Our target is uS19, a protein of the small ribosomal subunit from the archaeon Thermococcus kodakarensis.

Here is its sequence: MARKKEFRYRGYTLDELLNMSLEEFAKLLPSRQRRSLKRGLSPEQKKLLRKIRLAKKGKYNKPIRTHSRDMIVLPEMVGMTIHVYNGKEFVPVEIKEEMIGHYLGEFAMTRKVVQHGSPGVGATRSSMFVAVK

And here is the 80-residue minibinder we start from: EEIIENGILYFMLRQSDGKTVLVGKAKNEKEFREVYRNMLKIRKRNPKVERAWILKWDEKKEVYKLYSYTFDEVRELLKQ

The site on the target includes a stretch of strand from Val91 to Glu94, helical turns bearing Glu98, Met99, Glu106 and Phe107, and a loop running through Met109, Thr110, Arg111, Lys112 and Val113. Every structure and outcome here is a computer prediction, not a measurement.

Each round makes one or more swaps in the best binder so far, which we call the template. Our starting template has no dependable placement on the target.

## Round 1: position 66

We begin by swapping leucine 66 to glutamine, in the binder's fourth strand, and predicted binding is reduced. A hydrophobic side chain has become polar, but neither version settles into a clear pose, so we have no contacts to explain the drop. Leucine stays.

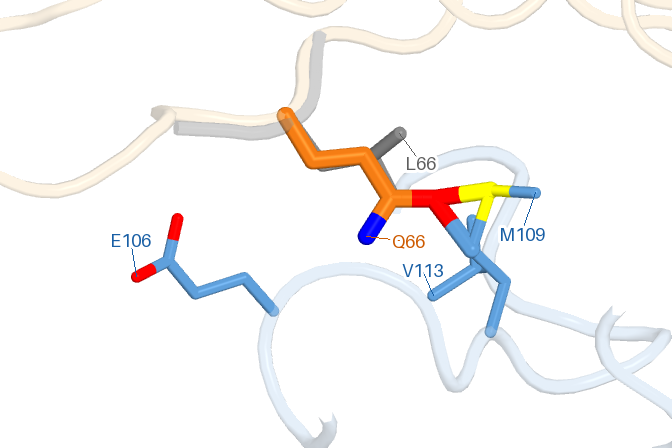
Leucine 66 (gray) to glutamine (orange), with the old binder laid onto the new pose and target Glu106, Met109 and Val113 in blue. The close-ups each come from a single predicted structure, whose polar contacts are dashed; only those that persist from model to model count as bonds in the text.

## Round 2: positions 25, 38 and 61

Next come lysine 25 to asparagine in the second strand, asparagine 38 to isoleucine in the first helix, and lysine 61 to tyrosine in a loop. Predicted binding is essentially unchanged. The binder sheds two positive charges, yet its placement remains uncertain, and we keep none of these swaps.

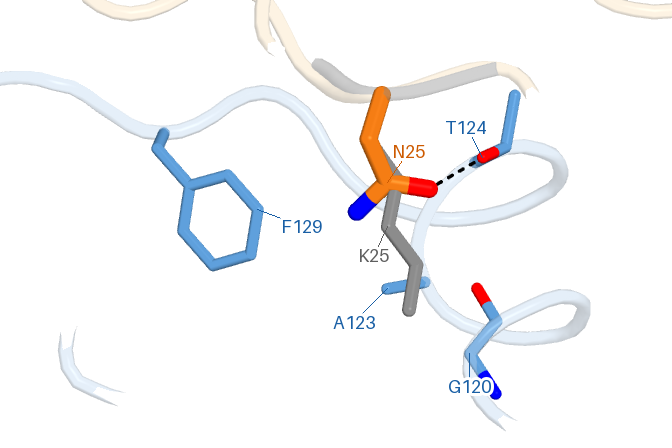
Lysine 25 to asparagine, with the old binder overlaid on the new pose, showing target Gly120, Ala123, Thr124 and Phe129.

## Round 3: position 25

Now we swap lysine 25 to glutamine alone, and the design ranks higher. For the first time we have a credible pose, with the binder's Gln25 resting against target Phe129. A neutral amide may suit that neighborhood better than a charge. Asparagine is also a neutral amide and brought no gain, but it is shorter and came with other swaps. Gln25 enters the template.

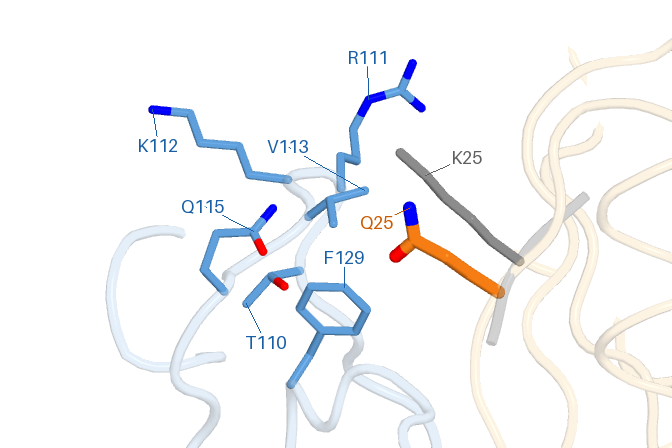
Lysine 25 to glutamine, with target Thr110 through Val113, Gln115 and Phe129.

## Round 4: positions 23, 57 and 66

Three strands change together: valine 23 to proline, tryptophan 57 to phenylalanine, and leucine 66 to phenylalanine. This design scores below the template.

Beforehand, the binder's Val23 grazes target Ser126 and Ser127, its Trp57 lies on target Pro92, and its Leu66 meets target Met99. Afterward, the pose is no longer reliable. Proline removes a backbone hydrogen-bond donor and often disrupts strands, while the phenylalanines reshape two packing surfaces. Any of these could be responsible, and all three are dropped.

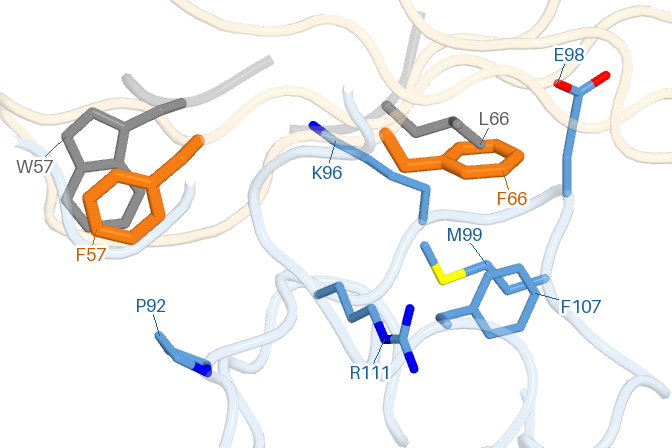
Leucine 66 and tryptophan 57 each to phenylalanine, with target residues including Pro92, Met99, Phe107 and Arg111.

## Round 5: positions 31, 41 and 64

Here we swap glutamate 31 to glutamine and lysine 41 to glutamate in the first helix, plus tyrosine 64 to phenylalanine in the fourth strand. Predicted binding is greatly improved.

Neither helix position holds a lasting target contact, before or after. The binder's Tyr64 touches target Val91 and forms backbone hydrogen bonds with target Pro92 and Glu94, as paired strands do. Phe64 keeps all that and adds target Val93 and Met109. Losing the hydroxyl plausibly lets the ring nestle among these hydrophobic side chains.

The pose also shifts. Binder Ile8 reaches target Lys112, binder Tyr10 hydrogen-bonds to target Thr110, and binder Lys27 meets target Val113. Meanwhile, the binder's Met12 and Thr20 let go of target Met109 and Glu106, respectively. Phe64 is a tempting explanation, but it is not tested alone. All three swaps go forward.

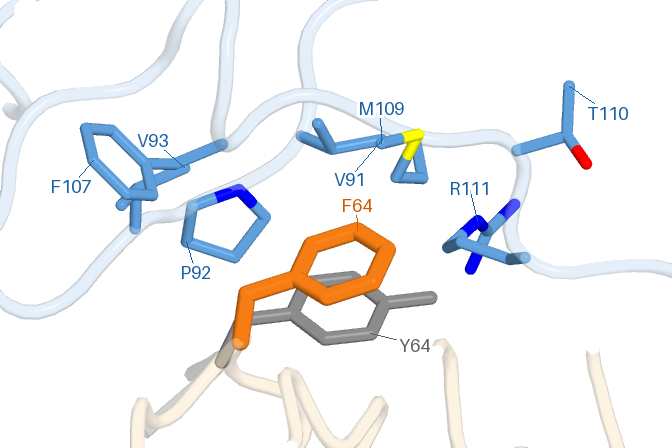
Tyrosine 64 to phenylalanine, with target Val91 through Val93, Phe107, and Met109 through Arg111.

## Round 6: position 27

Swapping lysine 27 to glutamate, in a binder loop, leaves predicted binding about the same. Either side chain leans on target Val113, which suggests this contact cares little about charge. Binder Lys19, Thr20 and Val21 pick up contacts with target Lys133, Glu106 and Val132, respectively, without a net benefit. The template stands.

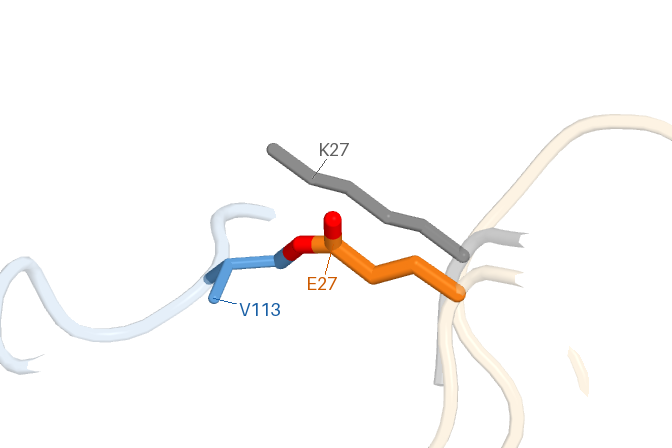
Lysine 27 to glutamate, beside target Val113.

## Round 7: positions 24, 25 and 68

We try glycine 24 to isoleucine and glutamine 25 to valine in the second strand, with serine 68 to lysine in the fourth. The design ranks far lower.

In the template, Gly24 just brushes target Gly120, Gln25 sits against target Val113 and Val114, and Ser68 lightly meets target Glu98. The variant has no trustworthy pose. Branched side chains may crowd the target's loop, especially where glycine took so little room, though we cannot separate the three swaps. We discard them.

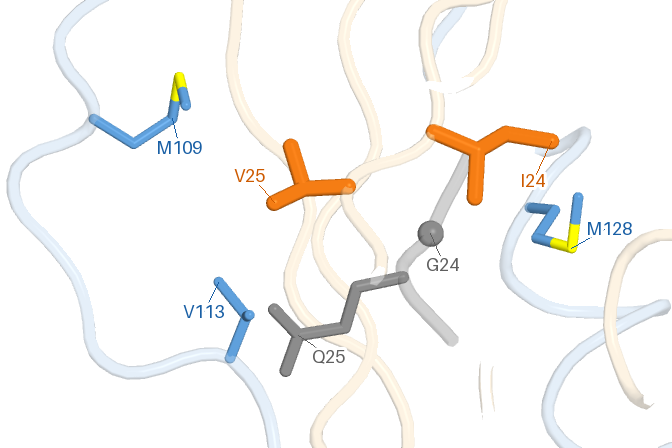
Glutamine 25 to valine and glycine 24 to isoleucine, with the old binder overlaid on the new pose, showing target Met109, Val113 and Met128.

## Round 8: positions 11 and 27

Phenylalanine 11 to leucine, in the first strand, now accompanies lysine 27 to glutamate. The pair scores above the template.

Position 11 has no persistent target contact in either form, and position 27 now leaves target Val113. As the pose shifts, binder Gln31 meets target Thr124, and binder Lys65 forms a salt bridge with target Glu94. Since Glu27 alone made no real difference, the gain points to Leu11, by itself or in combination with it. Perhaps the smaller side chain adjusts the binder's own packing. Both swaps are kept.

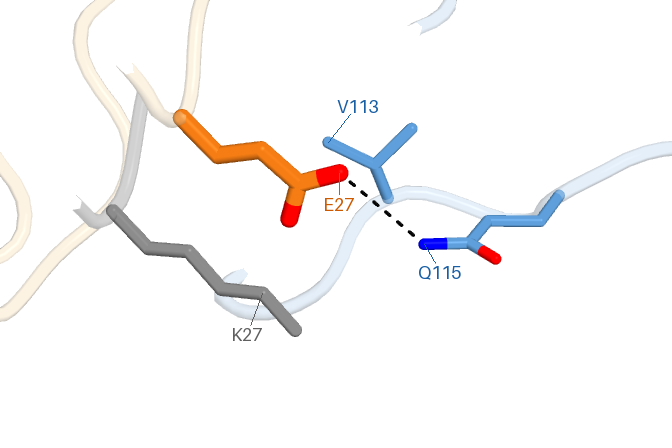
Lysine 27 to glutamate, with target Val113 and Gln115.

## Round 9: position 2

With glutamate 2 to asparagine, in the binder's opening loop, predicted binding is improved. Neither residue engages the target consistently, and binder Gln31 even loses its contact with target Thr124. The contacts do not explain this gain, but Asn2 joins the template.

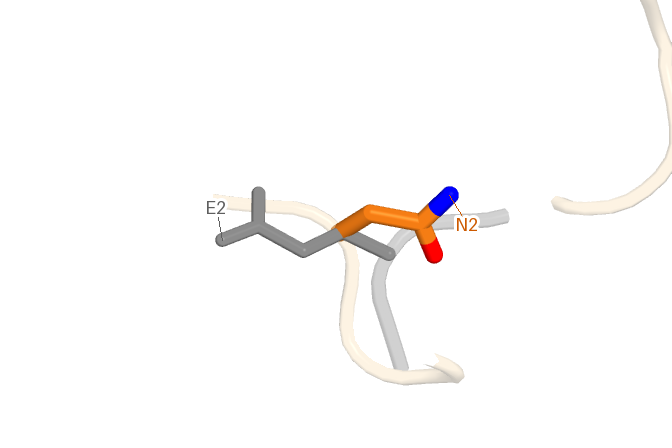
Glutamate 2 to asparagine, with no target residue near enough to draw.

## Round 10: position 33

We swap arginine 33 to lysine in the first helix, and the design ranks lower. The charge is preserved, and neither side chain has a regular partner on the target. Elsewhere, binder Tyr10, Lys19 and Thr20 gain contacts with target Val113, Met128 and Ser127, respectively, while binder Ile8 comes off target Lys112. The effect appears indirect, and we keep arginine.

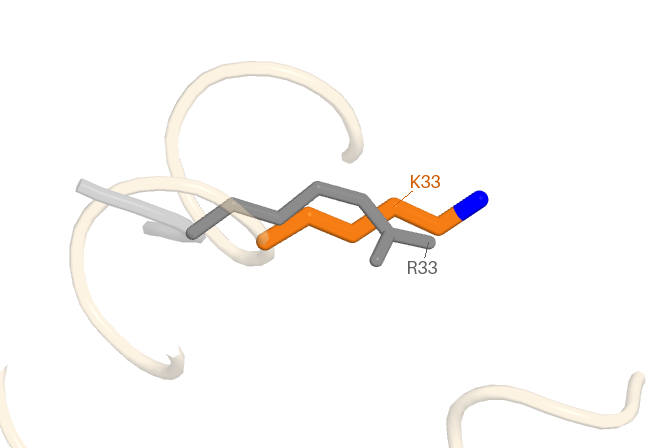
Arginine 33 to lysine, with the target too distant to appear.

## Round 11: position 9

Leucine 9 to glycine, in the first strand, reduces predicted binding. This position makes no sustained target contact either way, but glycine is flexible and may loosen the strand carrying the binder's Ile8 and Tyr10. Consistent with that, the pose moves and Ile8 again loses target Lys112. Binder Thr20 gains target His102, and binder Leu22 gains target Phe129 and a backbone hydrogen bond with target Ala131, evidently without compensating. Leu9 remains.

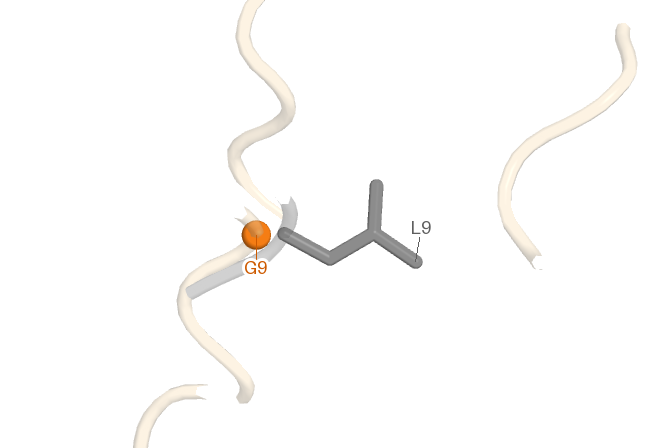
Leucine 9 to glycine, with no target residue within drawing range.

## Round 12: position 51

In the third strand we swap arginine 51 to lysine, and the design ranks about level with the template. Unlike the arginine, which has no stable target contact, Lys51 forms a salt bridge with target Glu98. Binder Val21 and Gln25 also reach target Phe129 and Arg125. However, binder Lys65 stops packing against target Glu94 and approaches the like charge of target Lys96. These effects may cancel, and the template keeps Arg51.

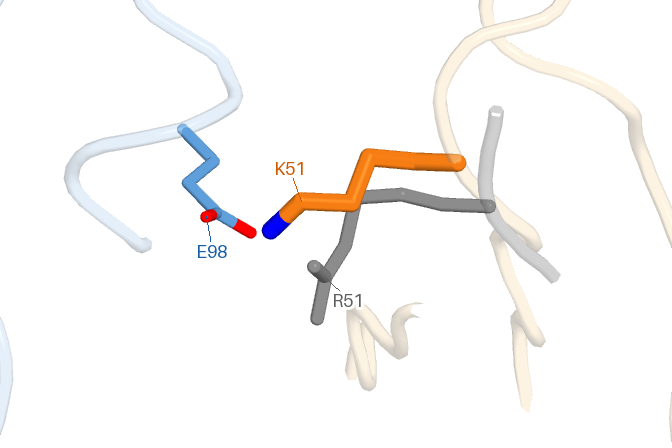
Arginine 51 to lysine, with target Glu98.

## Round 13: position 63

When we swap valine 63 to serine, in the fourth strand, predicted binding is sharply reduced. Valine spans target Pro92, Val93 and Glu94, whereas serine retains only Pro92. Valine's branched, hydrophobic side chain favors strands, and losing it probably weakens this pairing.

The pose shifts, pulling binder Ile8 from target Lys112 and binder Trp53 from target Glu98. Binder Glu1 gains a salt bridge with target Arg3, and binder Lys19 meets target Ser127 and Met128, but these appear poor substitutes. We retain valine.

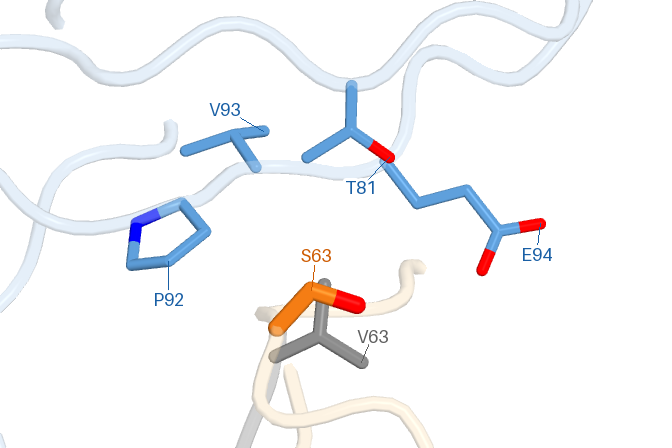
Valine 63 to serine, with target Thr81, Pro92, Val93 and Glu94.

## Round 14: position 20

Threonine 20 to histidine, in the second strand, scores below the template. Threonine only skims target His102 and Glu106, and the larger histidine merely adds a glancing contact with target Phe129. The backbones of binder Gly18 and Val23 gain hydrogen bonds to target His102 and Ser126, and binder Leu22 meets target Phe129. These additions leave the drop unexplained. Thr20 stays.

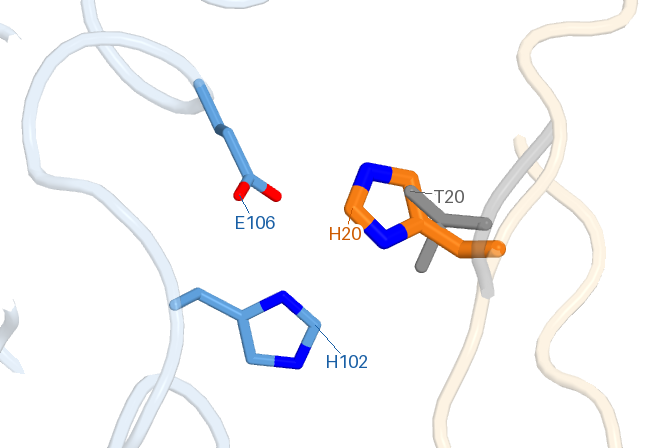
Threonine 20 to histidine, with target His102 and Glu106.

## What this target wants

The best design overall comes from round 9: ENIIENGILYLMLRQSDGKTVLVGQAENEKQFREVYRNMLEIRKRNPKVERAWILKWDEKKEVFKLYSYTFDEVRELLKQ

It carries Asn2, Leu11, Gln25, Glu27, Gln31, Glu41 and Phe64, ranks far higher than the start, and has a confidently predicted interface.

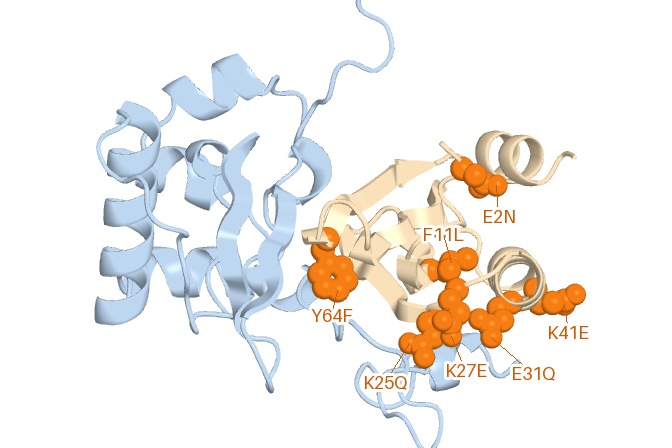
The whole final complex, with the target pale blue, the binder pale orange, and side chains that differ from the start as orange spheres.

The predictions favor a binder strand paired with the target's Val91 to Glu94 stretch. On that binder strand, they favor a branched hydrophobic residue at 63, a nonpolar ring at 64 facing target Val91, Val93 and Met109, a positive charge at 65 for target Glu94, and leucine at 66 against target Met99.

Large hydrophobic side chains extend this patch. Binder Trp53 covers target Glu98, His102 and Phe107, binder Leu55 also meets Phe107, and binder Trp57 lies against target Pro92 and Arg111. Along the target's loop, binder Ile8 contacts Arg111 through Val113, while binder Tyr10 rests on Met109 and hydrogen-bonds to Thr110. Of these interface positions, only 63 and 66 are swapped alone, so the other preferences rest largely on the modelled structure.

The predictions argue against serine at 63, glutamine at 66 and glycine at 9, and, less certainly, against proline or added bulk in the second strand. Extra contacts at the periphery do not reliably help, while swaps away from the interface can move predicted binding either way. The favored designs keep the strand pairing and its hydrophobic neighbors intact.